Interviewer: The target is a dehydrogenase from Enterobacteriaceae, possibly a single domain of it: MDIIFYHPTFDTQWWIEALRKAIPQARVRAWKSGDNDSADYALVWHPPVEMLAGRDLKAVFALGGRC

The starting design is a 90-residue minibinder: MKSKEDFEKEARKFKYKLAELLFKIFKEYAKKSPARLNIEVFTRSGKKETYSMEYDPKDSKSAERMRNLLKKALTKKGILMVIIELILLN

Predicted complex (target, then binder):
Amino acid sequence: MDIIFYHPTFDTQWWIEALRKAIPQARVRAWKSGDNDSADYALVWHPPVEMLAGRDLKAVFALGGRC
Amino acid sequence: MKSKEDFEKEARKFKYKLAELLFKIFKEYAKKSPARLNIEVFTRSGKKETYSMEYDPKDSKSAERMRNLLKKALTKKGILMVIIELILLN
């Protein structure tokens, strides 16, 4: 199970480590431009279109907030 | 080779674990302030389902409602997209 993560303001390393700890069956990576490798799920906020376009994602989880 | 049931079981297990993680993060984030949790679920059937609640850090029943709402929303069948928003009220 592959998860890609993108958030413009969240601490990426903290979220990657938190996701890996909570979901040990998942391979979690920070998405960056040019990454077209397979992924099952995306955890995102305001991602570039490139991240999602042409992908066969099973679901997208958007974490927004006026926190 | 995995069956459809095996894929759905693994997906549900992942979504439960994600819901638990988000609950712990949101509880910590809102520990000193009431908050509103809004969730929009978009399914493959084309339905949009909206869930909303106010979370009170001083009320343990409110914490249990937030945990259950996250689990309910994230484990819906046929999810394409879920939008989750936590808004501090103070």

How does it sit on the target?

Designer: Its third strand pairs with a target strand, with binder L80, V82 and I84 making backbone hydrogen bonds to target V60, A62 and G64. Its first helix covers a hydrophobic surface: F14 nestles among target M1, I3, I23, Y41 and F61, followed along the helix by L18, L21, L22 and I25. All the structures and outcomes here are computed, so they are plausible but unconfirmed by measurement.

Interviewer: Each mutant is compared with the baseline, the best design so far. What does L18K/E85H do?

Designer: Predicted affinity falls sharply. In the baseline, L18 rests against target F61 and E85 forms a salt bridge with target R66. The mutant cannot be placed reliably, so its contacts are unknown. Burying a lysine and removing an acidic partner could both be costly.

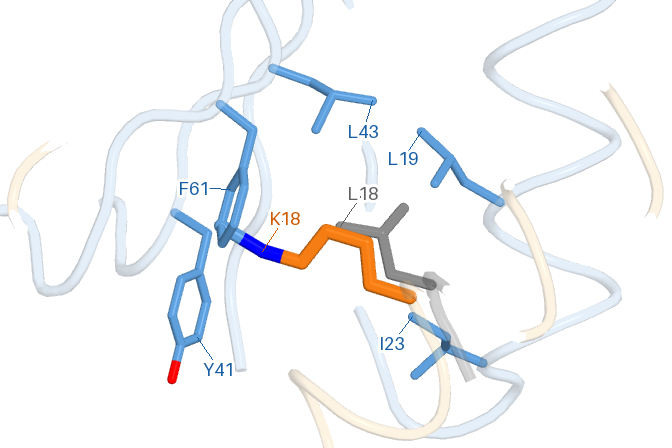
L18K near target L19, I23, Y41, L43 and F61, with the old side chain gray, the new one orange and target residues blue. Throughout, dashed lines are the polar contacts of just the one model drawn; the text follows the consensus of the predictions, so the two can differ.

Interviewer: What about I79L/I87N?

Designer: Predicted binding is improved, and this becomes the baseline. Loop residue 79 goes from grazing target K58 and A59 to lying against F61. On the third strand, N87 hydrogen-bonds to the backbone of target R66, which isoleucine only brushed. Binder Y29 also bonds to that backbone, while L18 reaches target L43 and E85 reaches target W45. Either substitution could be responsible.

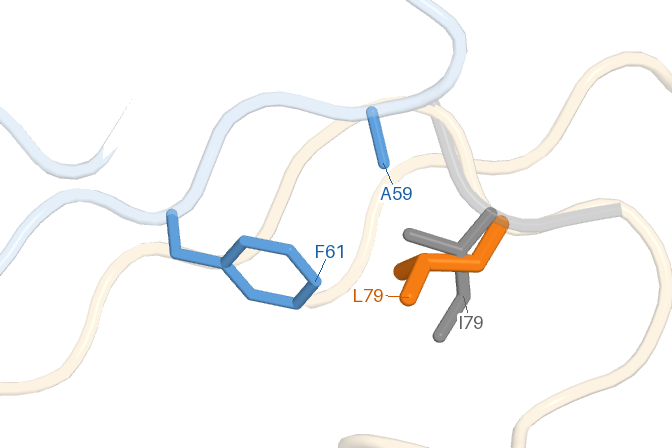
I79L beside target A59 and F61.

Interviewer: And Y29A/P34K?

Designer: Predicted binding is essentially unchanged, so the baseline stays. Alanine gives up the tyrosine's hydrogen bond and packing with target R66 and scarcely reaches C67. Loop position 34 has no lasting target contact either way. The tyrosine's contacts therefore look dispensable.

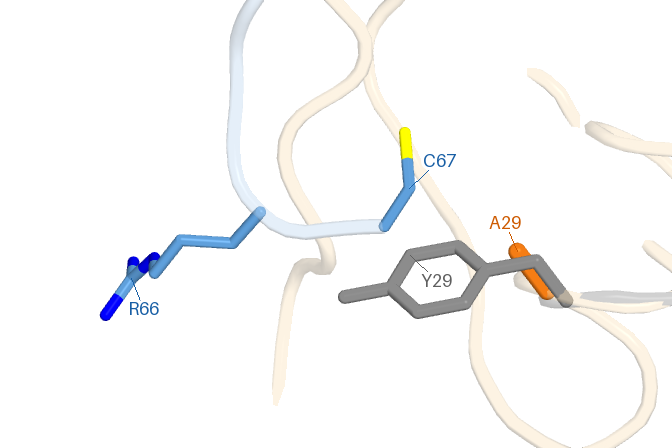
Y29A beside target R66 and C67.

Interviewer: How does L21I/Y29N fare?

Designer: The modelled interface deteriorates. L21 lies against target A18, L19 and A22, whereas isoleucine meets W15 and A22. N29 keeps target C67 but loses R66. Binder K17 also loses its bond to target Q25, and L18 its contact with target L43. Isoleucine's branching may fit the target helix less well, though its effect isn't isolated.

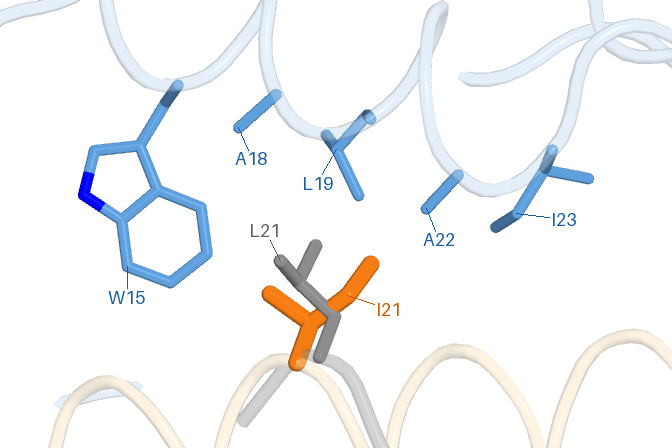
L21I among target W15, A18, L19, A22 and I23.

Interviewer: What happens with F14I alone?

Designer: Predicted affinity falls. Isoleucine keeps target M1 and I23 and adds Q25, but loses I3, Y41 and F61. Binder L18 also leaves target L43, and Y29 loses its bond to target R66. The phenyl ring seems to span this pocket in a way the shorter side chain cannot.

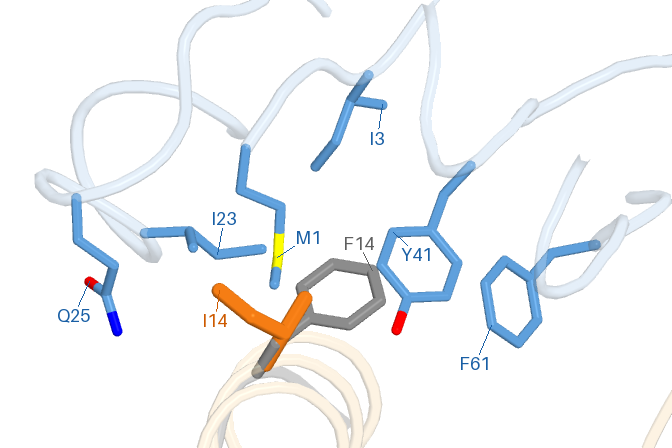
F14I among target M1, I3, I23, Q25, Y41 and F61.

Interviewer: And L22N, further along that helix?

Designer: Predicted binding is reduced. Leucine bridges target W15 and L63, while asparagine keeps only L63. Binder L21 also loses target A22, among other shifts. A small polar amide is probably a poor match for these nonpolar neighbours.

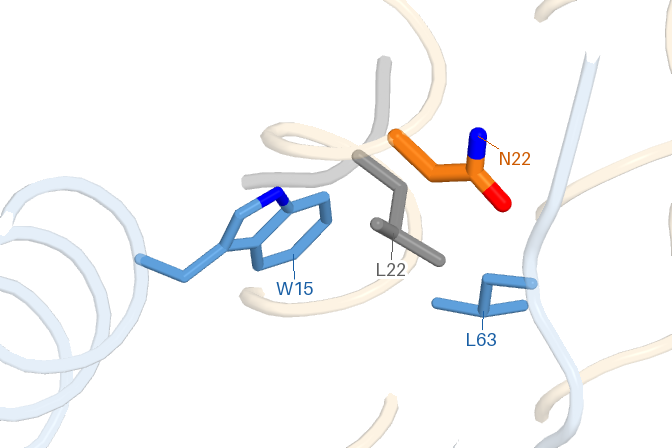
L22N beside target W15 and L63.

Interviewer: What does L74V do in the second helix?

Designer: Predicted affinity holds about level, and the baseline keeps leucine. Both side chains touch target F61, so a somewhat smaller hydrophobic residue appears sufficient, even though binder Y29 slips away from target C67.

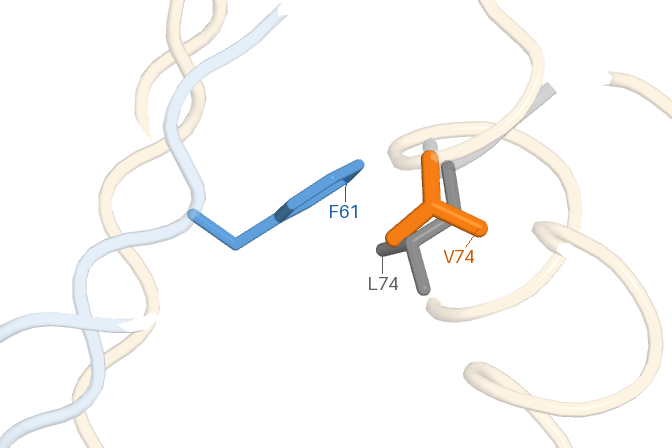
L74V beside target F61.

Interviewer: What about K17Q?

Designer: The modelled interface improves, and Q17 joins the baseline. Like lysine, glutamine at this first-helix position touches target I23 and hydrogen-bonds to Q25, but it adds a bond to the backbone of target A22. An amide can both donate and accept hydrogen bonds, which plausibly suits this spot where the target helix ends.

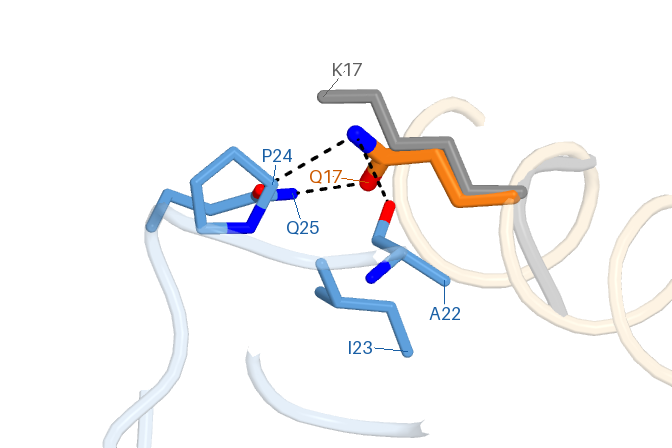
K17Q near target A22, I23, P24 and Q25.

Interviewer: And E10N/F14Y?

Designer: Predicted affinity falls steeply. Tyrosine hydrogen-bonds to target Y41 and still touches M1, but loses I3, I23 and F61. Binder position 10 merely trades a faint contact with target M1 for one with Q25. The hydroxyl may draw the ring out of its nonpolar seat, although E10N could contribute.

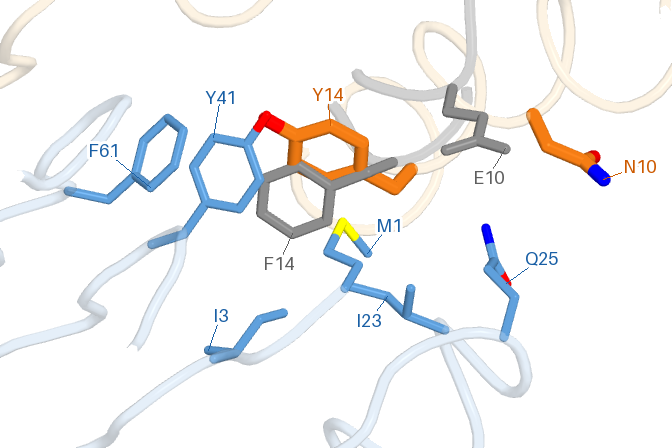
F14Y and E10N with target M1, I3, I23, Q25, Y41 and F61.

Interviewer: How does Y29A/L86H compare?

Designer: Predicted affinity rises, and both substitutions are carried forward. H86 keeps leucine's backbone hydrogen bond with target R66 and adds one with G64. A29 retains target C67 but loses R66. Fuller strand pairing is a reasonable explanation, since Y29A made little difference alongside P34K, but L86H is not seen alone.

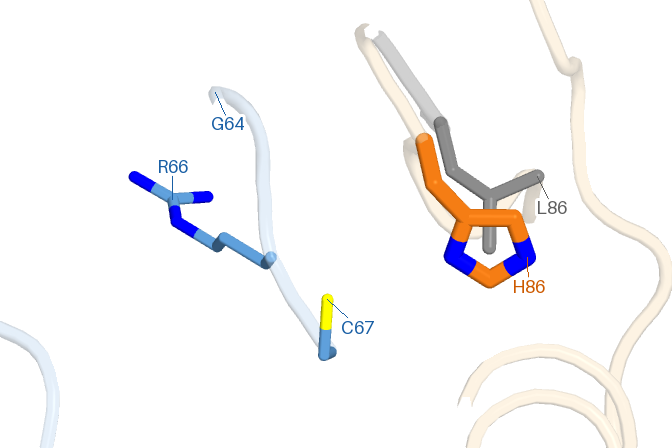
L86H beside target G64, R66 and C67.

Interviewer: What comes of A11L/E85D?

Designer: Predicted binding is reduced. E85 lies against target W45 and G64, and the shorter aspartate exchanges those contacts for a hydrogen bond to the G65 backbone. Binder position 11 loses its faint touch on target Y41. Glutamate's reach may matter more than the new bond, though the substitutions can't be separated.

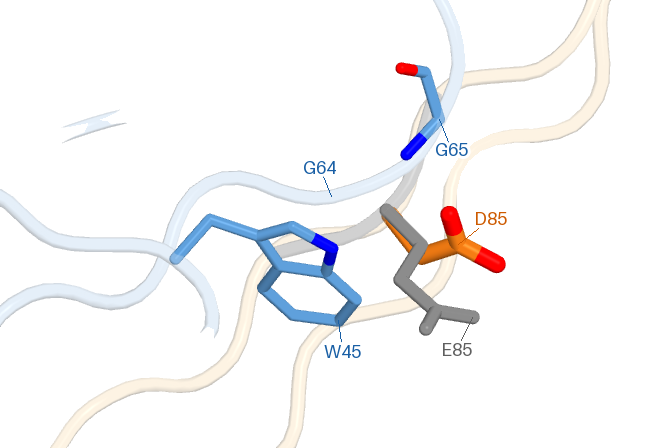
E85D near target W45, G64 and G65.

Interviewer: And L18I?

Designer: The modelled interface deteriorates. Isoleucine keeps target F61 and even adds I23, so the contacts don't explain it. Branching next to the backbone is generally less favourable in a helix, which might be the cost.

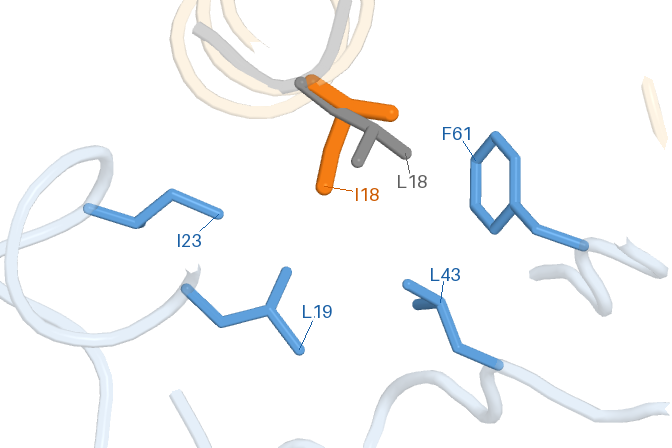
L18I among target L19, I23, L43 and F61.

Interviewer: What about F14Y/K15H?

Designer: Predicted binding is greatly reduced. Here tyrosine keeps all the phenylalanine's target neighbours, and H15 meets target F61 more closely than lysine did. Nothing in those contacts accounts for the drop. Burying a hydroxyl may be costly, which would fit both mutants containing Y14.

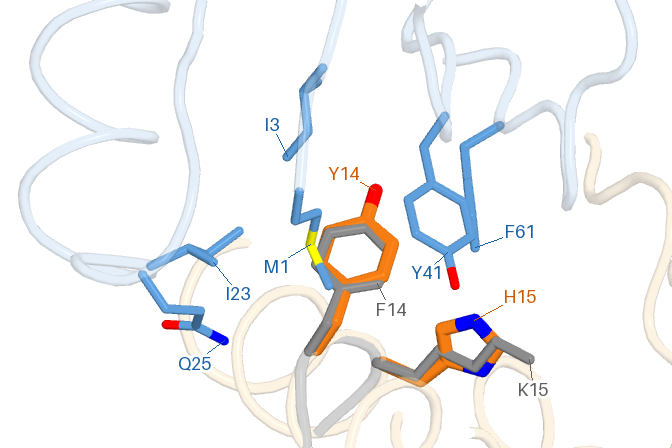
F14Y and K15H with target M1, I3, I23, Q25, Y41 and F61.

Interviewer: How does L74A/E85G do?

Designer: Predicted affinity falls. A74 hardly reaches target F61, and G85 loses target W45 and only skims G64. New contacts from binder L79, M81 and N87 don't make up the difference. Alanine may be too small where valine sufficed, and glycine may also loosen the strand.

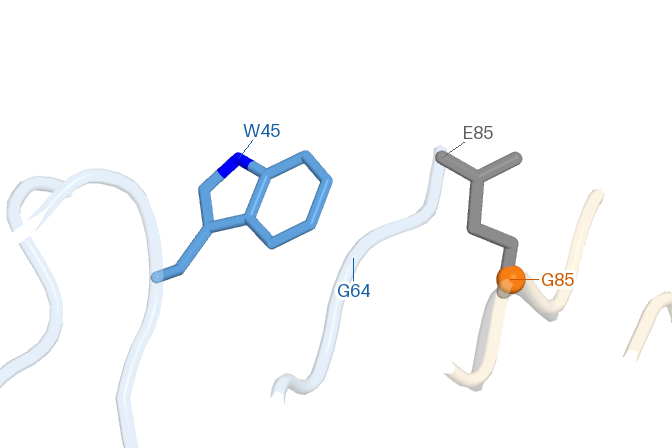
E85G beside target W45 and G64.

Interviewer: And F14W/I25L?

Designer: The modelled interface deteriorates markedly. Tryptophan touches the same target residues as phenylalanine, L25 still meets target W14 and W15, and binder K15 gains target F61. The contacts leave this unexplained. The larger ring may fit awkwardly, or leucine may have the less suitable shape.

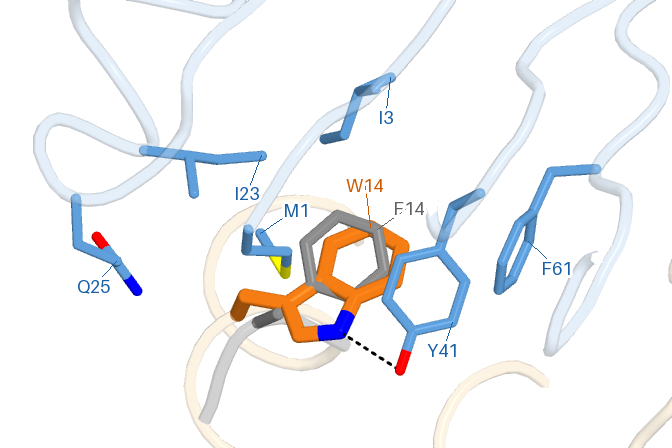
F14W among target M1, I3, I23, Q25, Y41 and F61.

Interviewer: What does F14A/F26V do?

Designer: There is a large fall in predicted affinity. A14 reaches only M1 in the target pocket, and binder positions 26 and 29 both lose target C67. Binder F7 and E10 pick up target K58 and Q25 respectively, but the lost hydrophobic packing probably outweighs those gains.

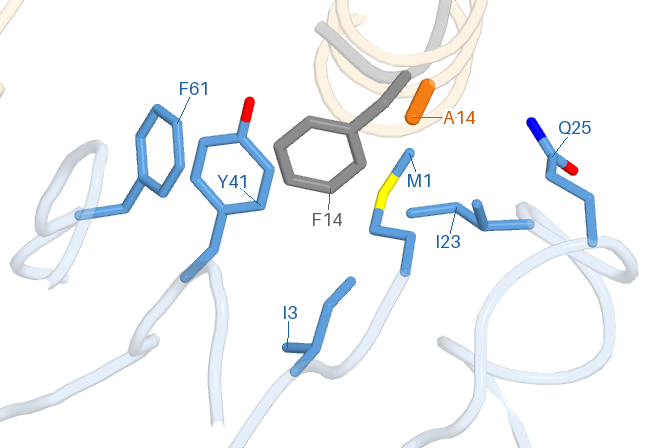
F14A among target M1, I3, I23, Q25, Y41 and F61.

Interviewer: What about L80W?

Designer: Predicted binding stays about the same, and leucine is retained. Either residue pairs with target V60 through backbone hydrogen bonding, which likely explains why the bulkier side chain makes little difference.

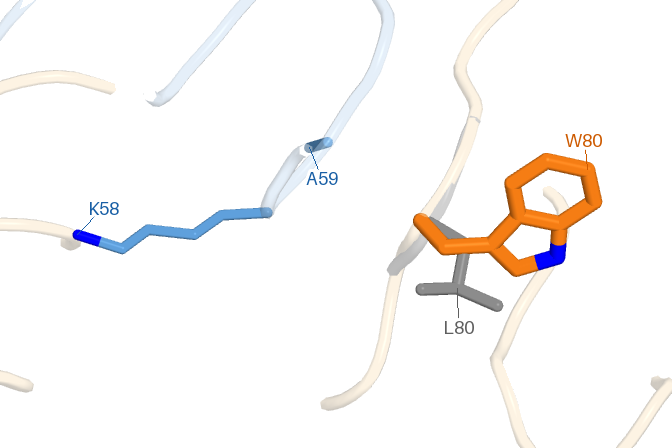
L80W near target K58 and A59.

Interviewer: And E10A/R44K?

Designer: Predicted binding is reduced. Position 10 only grazes target M1 before and after, and loop residue 44 loses a marginal contact with target K58. Meanwhile binder F7 gains target K58, and N87 bonds to the backbone of target R66. These changes offer no clear reason for the decline.

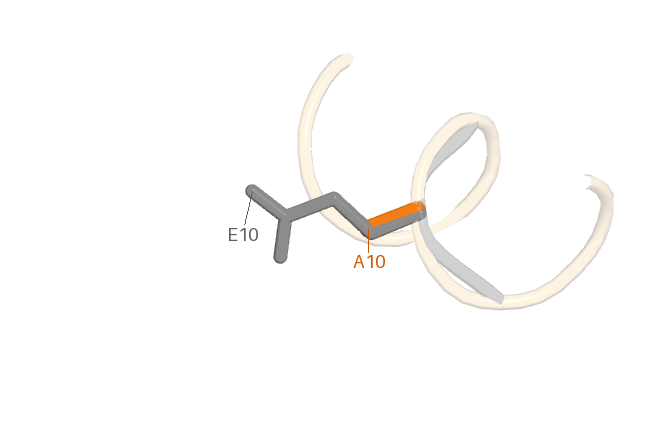
E10A, with no target residue close enough to be drawn.

Interviewer: Which design comes out best overall?

Designer: The one carrying K17Q/Y29A/I79L/L86H/I87N, whose predicted binding is greatly improved over the start, with a confidently modelled interface. Its sequence is: MKSKEDFEKEARKFKYQLAELLFKIFKEAAKKSPARLNIEVFTRSGKKETYSMEYDPKDSKSAERMRNLLKKALTKKGLLMVIIEHNLLN

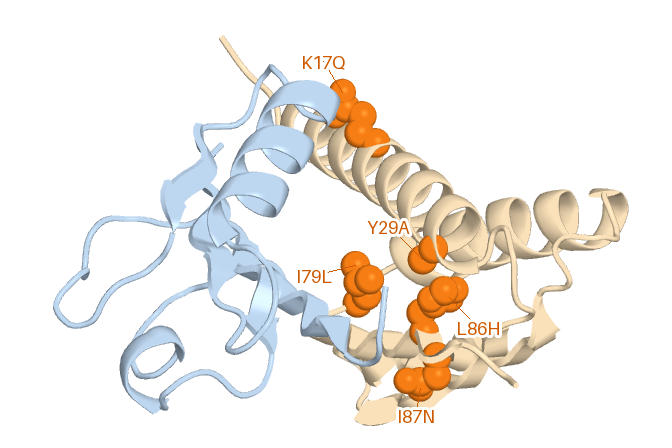
The whole final complex, with the target pale blue, the binder pale orange and side chains that differ from the start as orange spheres.

Interviewer: So what does this target want from a binder?

Designer: The predictions favor a paired strand beside a closely fitted hydrophobic helix. Binder positions 80, 82, 84 and 86 supply backbone hydrogen bonds along the target from V60 to R66. On the helix, they favor phenylalanine at 14, leucine at 18 against target F61, and L21, L22 and I25 over the target helix running from W14 to A22.

Around that core, they favor glutamine at 17 for bonding to target A22 and Q25, leucine or valine at 74 to reach target F61, and glutamate at 85 to reach target W45. Position 29 can be small, and position 80 accepts tryptophan.

The main thing to avoid is replacing binder F14: every mutant with a smaller, larger or more polar residue there has lower predicted affinity, although only isoleucine is seen alone. The predictions also discourage asparagine at 22 and isoleucine at 18 and, less certainly because the evidence comes from paired substitutions, a charge at 18 or shrinking 74 to alanine and 85 to aspartate or glycine.